# A nanobody against a core-binding domain protein, swap by swap

The starting design was a nanobody of 115 residues, modelled against a mostly helical surface of a core-binding (CB) domain-containing protein from Oscillospiraceae.

Target sequence: MEELFKEWLANHTTLSANSVYKYSRAIVSISNDMISEKVLSASLYTITSSGDLTPLIKEIYSNASFMQKDKRGNKMYSNALNHYYDFLKER

Starting nanobody: QVQLQESGGGLVQAGGSLRLSCAVSGIIVSRNNMYWYRQAPGKQRELVAIIIRGGLTVYADSAKGRFTISRDNTKNTVYLQMDNLKPEDTAVYYCNAGIDGEDYWGQGTQVTVSS

With residues numbered sequentially along each chain, not by an antibody scheme, the nanobody sat as follows. In CDR1, N33 hydrogen-bonded to target Y61 and N82, while Y35 lay against target K75 and hydrogen-bonded to S78. In CDR2, I50, I52 and V58 gathered around target Y61, and R53 rested on target N82 and formed a salt bridge with D86. In CDR3, N96 and D103 met target K75, through a hydrogen bond and a salt bridge respectively. Binder D100 nestled against target L15 and Y23, with hydrogen bonds to Y23 and H83.

All the structures and binding changes described here came from computation, not from laboratory measurement. Each variant was built on the best design up to that point, called the baseline, and compared with it.

## The aromatic patch at target Y61

With I52V and V58L together in CDR2, predicted binding came out stronger than for the starting design. Both positions touched the ring of target Y61 before and after. One side chain lost a carbon and the other gained one, so the pair may have fitted the ring better while staying hydrophobic. Neither swap could be credited alone, and both went into the baseline.

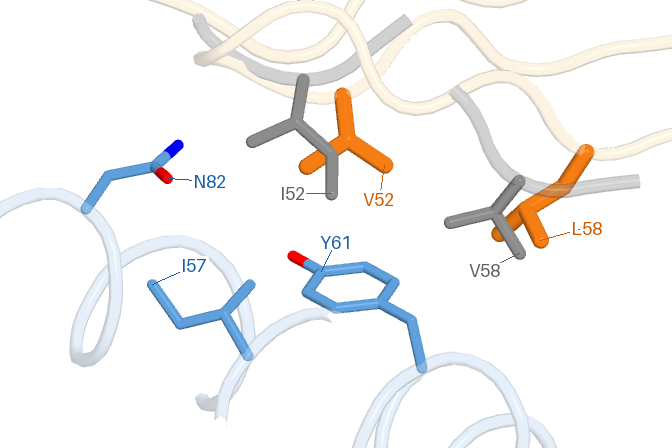
Binder swaps I52V and V58L near target I57, Y61 and N82, with old side chains in gray, new ones in orange and target residues in blue. Dashes in these pictures mark polar contacts in a single prediction; only those that persist from model to model count as bonds in the text.

## Around the charges of target K75 and D86

The model estimated that D103E, in CDR3, diminished binding. Glutamate kept the salt bridge that aspartate had made with target K75, so the contacts alone did not explain the loss. The longer side chain may simply have been more costly to hold in place. The baseline kept D103.

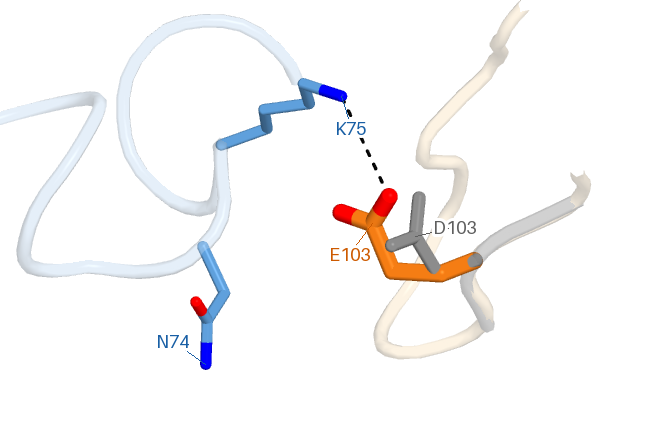
Binder swap D103E beside target N74 and K75.

The pair R53N in CDR2 and E102D in CDR3 seemed, in the prediction, to help binding. R53 had lain against target N82 and Y85 and formed a salt bridge with D86. Asparagine preserved that packing and hydrogen-bonded to N82 and D86, while position 102 had no lasting contact in either form.

Nearby, binder R31 gained a salt bridge to target D86 and a backbone hydrogen bond to N82. Binder I50 settled against target Y61, and binder N33 lost its bond to N82. Removing one arginine plausibly let another reach the acid, although the swaps were not tested separately. Both were carried forward.

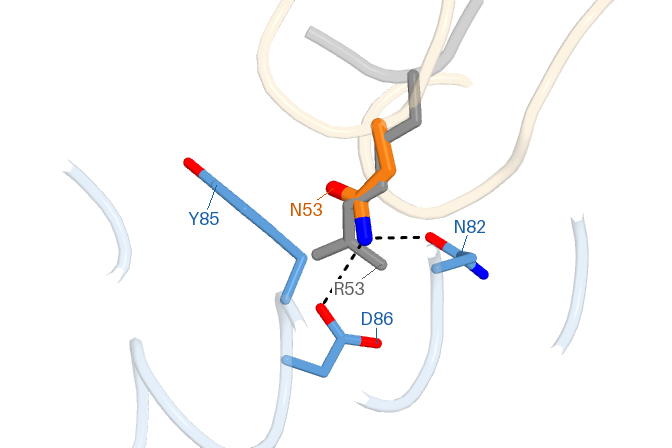
Binder swap R53N with target N82, Y85 and D86.

Next came N96E in CDR3, and predicted affinity for the target worsened sharply. The hydrogen bond to target K75 became a salt bridge, but binder D103 lost its own bridge to that lysine. The backbone hydrogen bonds from binder R31 to target N82 and from binder G98 to target N79 also disappeared. The new acid may have competed for a lysine that already had a partner. N96 stayed.

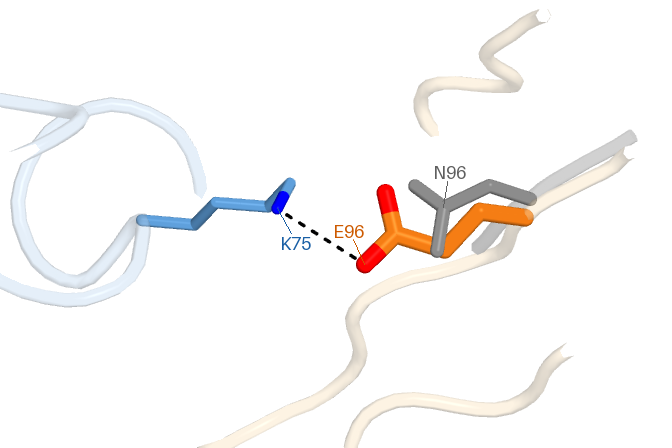
Binder swap N96E beside target K75.

The R31T variant, in CDR1, showed much poorer predicted binding. Arginine had formed salt bridges with target D86 and E90, and its backbone had bonded to N82. Threonine held no stable contact, and the nanobody shifted on the target. This single swap suggested that the acidic patch needed the reach and positive charge of arginine, which the baseline retained.

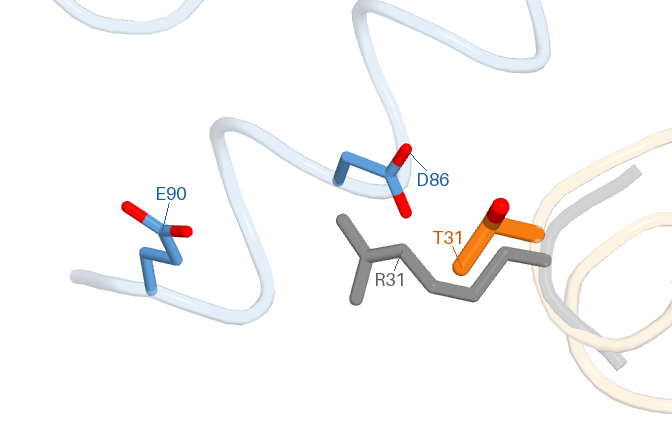
Binder swap R31T with target D86 and E90.

The variant combining L56Y in CDR2 with N96D in CDR3 was predicted to be a far worse binder than the baseline. Leucine had touched target I57 and K58, whereas tyrosine touched only K58. Aspartate at 96 replaced the hydrogen bond to target K75 with a salt bridge, as glutamate had. That echo pointed to an unwelcome charge at 96, but the bulkier ring could also have contributed. Neither swap was kept.

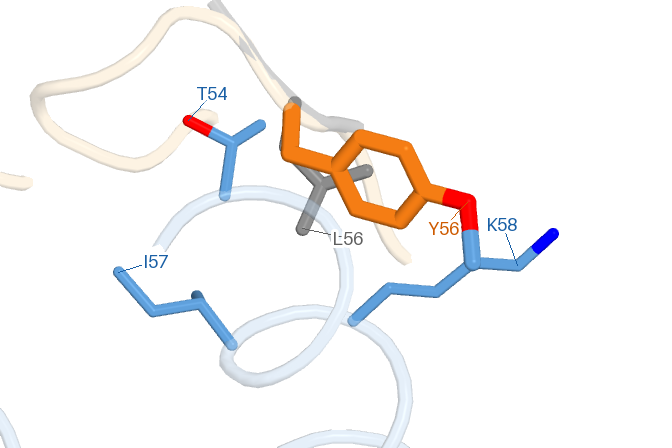
Binder swap L56Y near target T54, I57 and K58.

## CDR3 and the surface around target Y23 and H83

With G98E and I99T in CDR3, computed binding came out far weaker than for the baseline. G98 had offered a backbone hydrogen bond to target N79. Glutamate instead lay against N79 and H83 and hydrogen-bonded to H83, while threonine at 99 lost isoleucine's faint contact with N79.

The nanobody moved, bringing binder V52, L56 and L58 against target N82, Y85 and I57 respectively, and binder R31 lost its links to N82, D86 and E90. Making room for a side chain at 98 may have pulled CDR1 away from its partners. The baseline stood.

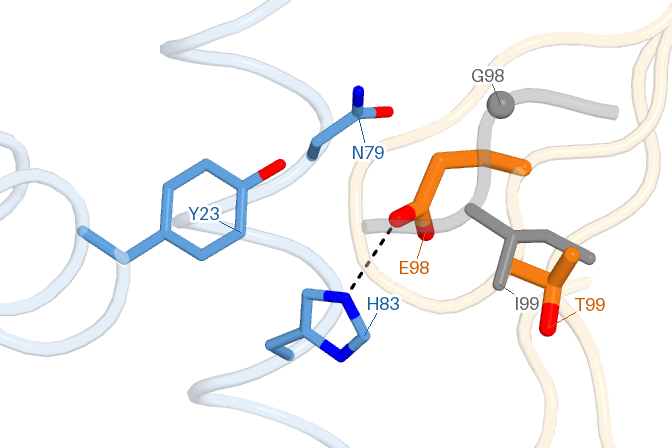
Binder swaps G98E and I99T near target Y23, N79 and H83, with the old binder laid onto the new pose.

The model estimated that N53I in CDR2, together with D100S in CDR3, greatly diminished binding. N53 had hydrogen-bonded to target N82 and D86, and D100 to target Y23 and H83. The variant could not be placed reliably, so its contacts were unknown. Isoleucine has no side-chain group for hydrogen bonding, and serine lacks aspartate's charge and reach, so either could have been responsible. Both were dropped.

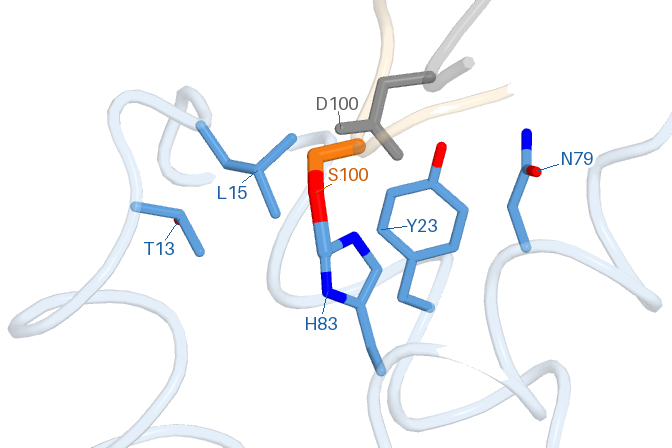
Binder swap D100S with target L15, Y23, N79 and H83.

Placing glutamine in both CDR1 and CDR3, as R31Q and D100Q, seemed to hurt predicted binding badly. No dependable pose emerged. Glutamine is polar but neutral, so it could not reproduce the salt bridges of R31 to target D86 and E90, and it may have fitted poorly where D100 had met Y23 and H83. The pair was set aside.

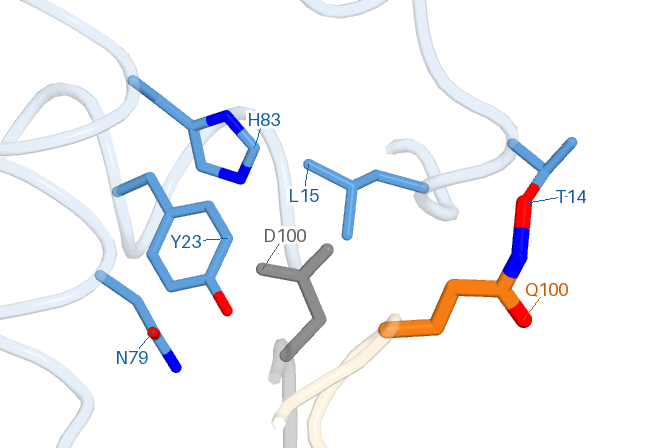
Binder swap D100Q near target L15, Y23, N79 and H83.

Then came L56M in CDR2 with D100N in CDR3, and expected affinity fell steeply. Both swaps looked mild, yet the model found no convincing placement. L56 had rested on target I57 and K58, and methionine is a more flexible hydrophobic substitute. Asparagine is close to aspartate in shape, which hinted that the charge at 100 mattered near target Y23 and H83, though L56M clouded that reading. Neither was adopted.

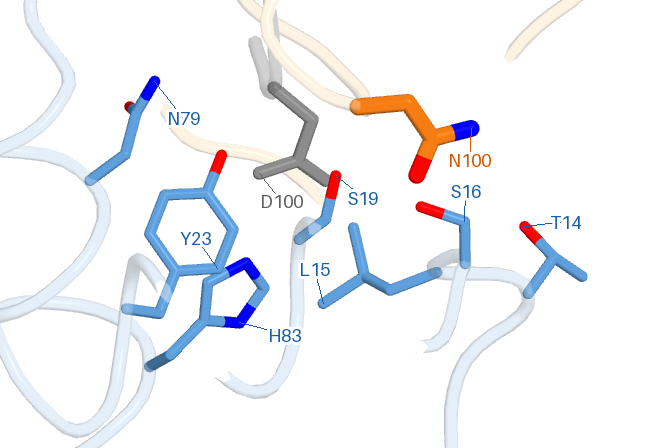
Binder swap D100N among target L15, S19, Y23 and H83.

The variant with N32Y in CDR1 and D100Y in CDR3 showed much poorer modelled binding. Position 32 went from grazing target N82 to grazing N79 and N82. Y100 spread across target Y23, N74, K75, M76 and N79, but without aspartate's hydrogen bonds to Y23 and H83. Binder N33 regained its bond to target N82, while binder R31 lost N82 and E90, and binder I50 left Y61. Broad packing apparently could not make up for the specific polar contacts, and the baseline remained.

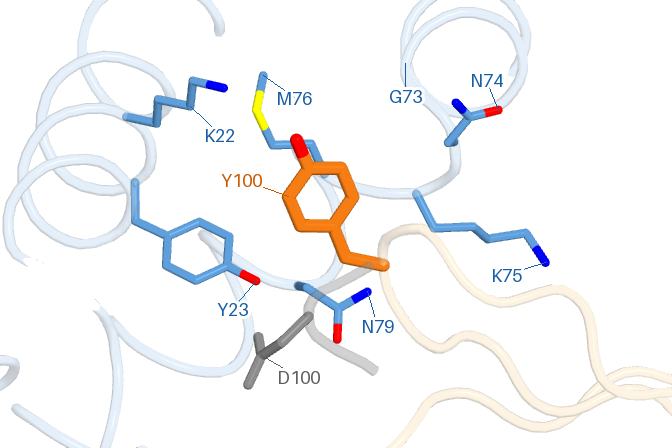
Binder swap D100Y with target Y23, N74, K75, M76 and N79.

## CDR2 between target Y85 and K58

The G54T variant, in CDR2, was predicted to be a far better binder than the baseline. Glycine had only brushed target Y85, whereas threonine sat against it. Binder N33 recovered its hydrogen bond to target N82, and binder L56 reached Y61. In exchange, the binder's R31 backbone and N53 lost their hydrogen bonds to N82, and I50 lost contact with Y61. A small side chain probably filled spare room beside the Y85 ring, though the neighboring adjustments may also have helped. G54T joined the baseline.

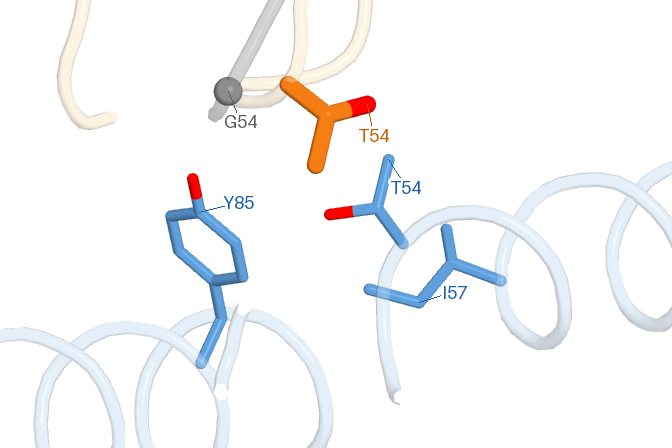
Binder swap G54T near the target's own T54, I57 and Y85.

With V52M and L56N in CDR2, predicted binding came out far weaker than for this new baseline. Methionine still touched target Y61. Asparagine at 56 stayed against K58 and hydrogen-bonded to the backbone of target T54, but gave up leucine's contact with Y61. Binder R31 also lost its bridge to target D86, and binder N33 its bond to N82. The new hydrogen bond may have been poor compensation for a disturbed hydrophobic patch. Both swaps were discarded.

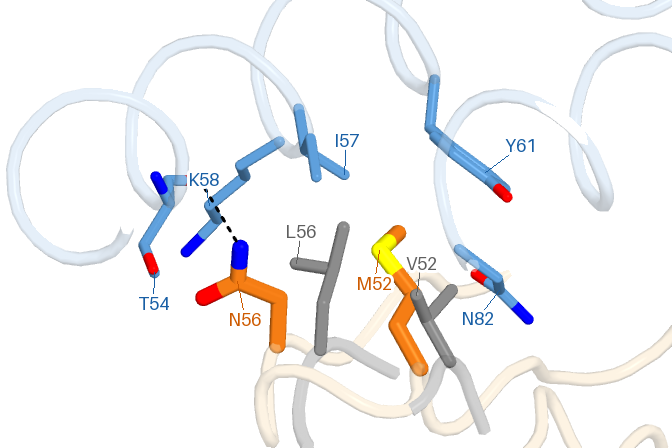
Binder swaps V52M and L56N with target T54, K58, Y61 and N82.

## Where CDR1 and CDR3 met the target

The model estimated that N33S with Y35E, both in CDR1, greatly reduced binding. N33 had linked target Y61 and N82 by hydrogen bonds, and Y35 had lain along K75. The variant's position was too uncertain to read new contacts. Serine may have been too short, and glutamate replaced an aromatic surface with another acid near the lysine. The baseline was unchanged.

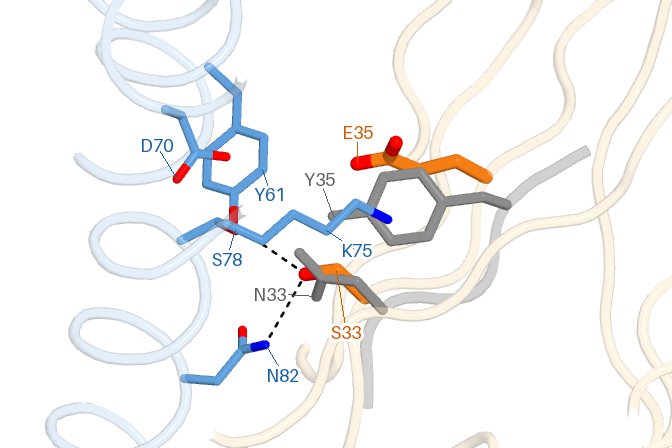
Binder swaps N33S and Y35E near target Y61, D70, K75, S78 and N82.

R31L in CDR1, paired with I99T in CDR3, appeared to harm computed binding severely. Leucine merely grazed target N82, where arginine had bridged to D86 and E90. Position 99 remained in slight contact with target N79, but binder G98 lost its backbone bond to that residue. Given the result for R31T, the missing arginine was a likely cause, though I99T could not be cleared. Neither swap was retained.

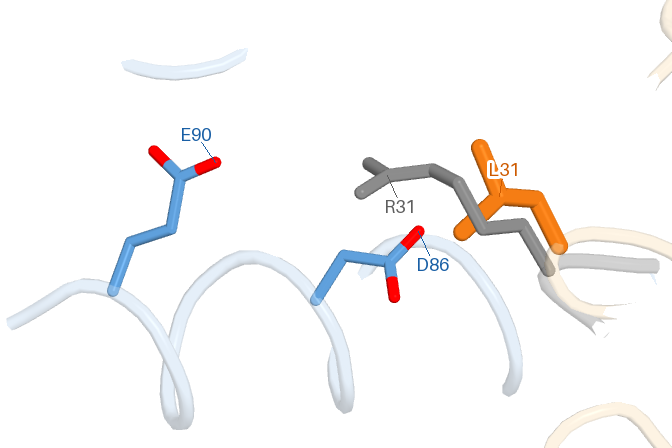
Binder swap R31L beside target D86 and E90.

For Y35D alone, in CDR1, predicted affinity worsened greatly. Tyrosine's packing against target K75 gave way to a salt bridge. Lysine has a long hydrocarbon stem that a ring can cover, and losing that cover, while adding an acid to a site already served by binder D103, may have outweighed the new attraction. Y35 stayed.

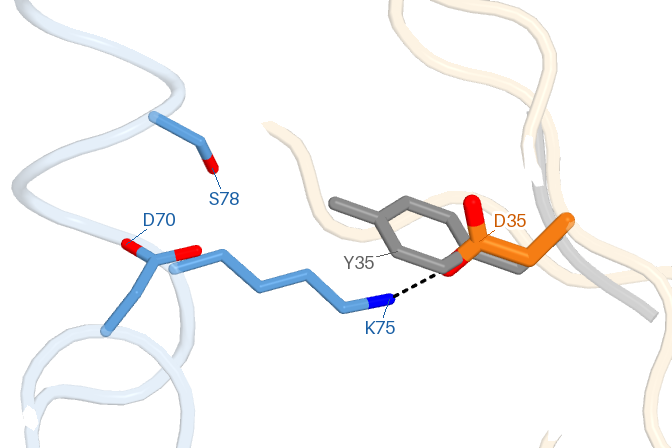
Binder swap Y35D with target D70, K75 and S78.

The variant with R31Y in CDR1 and D100P in CDR3 showed far poorer predicted binding, and it yielded no trustworthy pose. Tyrosine lacked the charge to pair with target D86 and E90. Proline could not supply the side-chain hydrogen bonds to Y23 and H83, and may also have bent the loop. Both were left out.

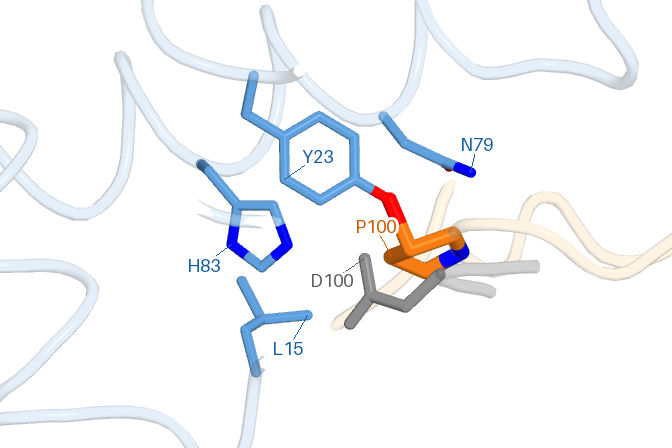
Binder swap D100P near target L15, Y23, N79 and H83.

## The interface as a whole

The best design carried I52V, R53N, G54T, V58L and E102D. It was predicted to bind far better than the starting nanobody, with a confidently modelled interface.

Final nanobody: QVQLQESGGGLVQAGGSLRLSCAVSGIIVSRNNMYWYRQAPGKQRELVAIIVNTGLTLYADSAKGRFTISRDNTKNTVYLQMDNLKPEDTAVYYCNAGIDGDDYWGQGTQVTVSS

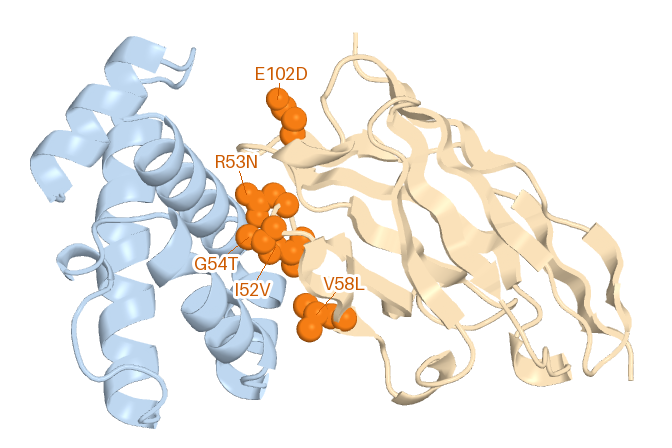
The whole final complex, with the target in pale blue, the binder in pale orange and the side chains that differ from the start as orange spheres.

The predictions favored close packing of CDR2 against the target's tyrosines. Binder V52, L56 and L58 supplied aliphatic side chains around target Y61, with L56 also touching K58. A compact, neutral N53 rested on target N82, and threonine at binder position 54 met Y85, the only gain traced to a single swap.

Around that patch, they favored a long, positive R31 for target D86 and E90, an amide at 33 for Y61 and N82, and glycine at 98, its backbone bonded to N79. They also favored a short acid at 100 for target Y23 and H83. Every variant that replaced D100 fared far worse, although each carried a second swap.

Target K75 was best served by a ring at binder position 35, a neutral amide at 96 and aspartate rather than glutamate at 103. The predictions argued against removing R31 or D100, and against adding acids at 35 or 96, where predicted binding fell even when a new salt bridge formed.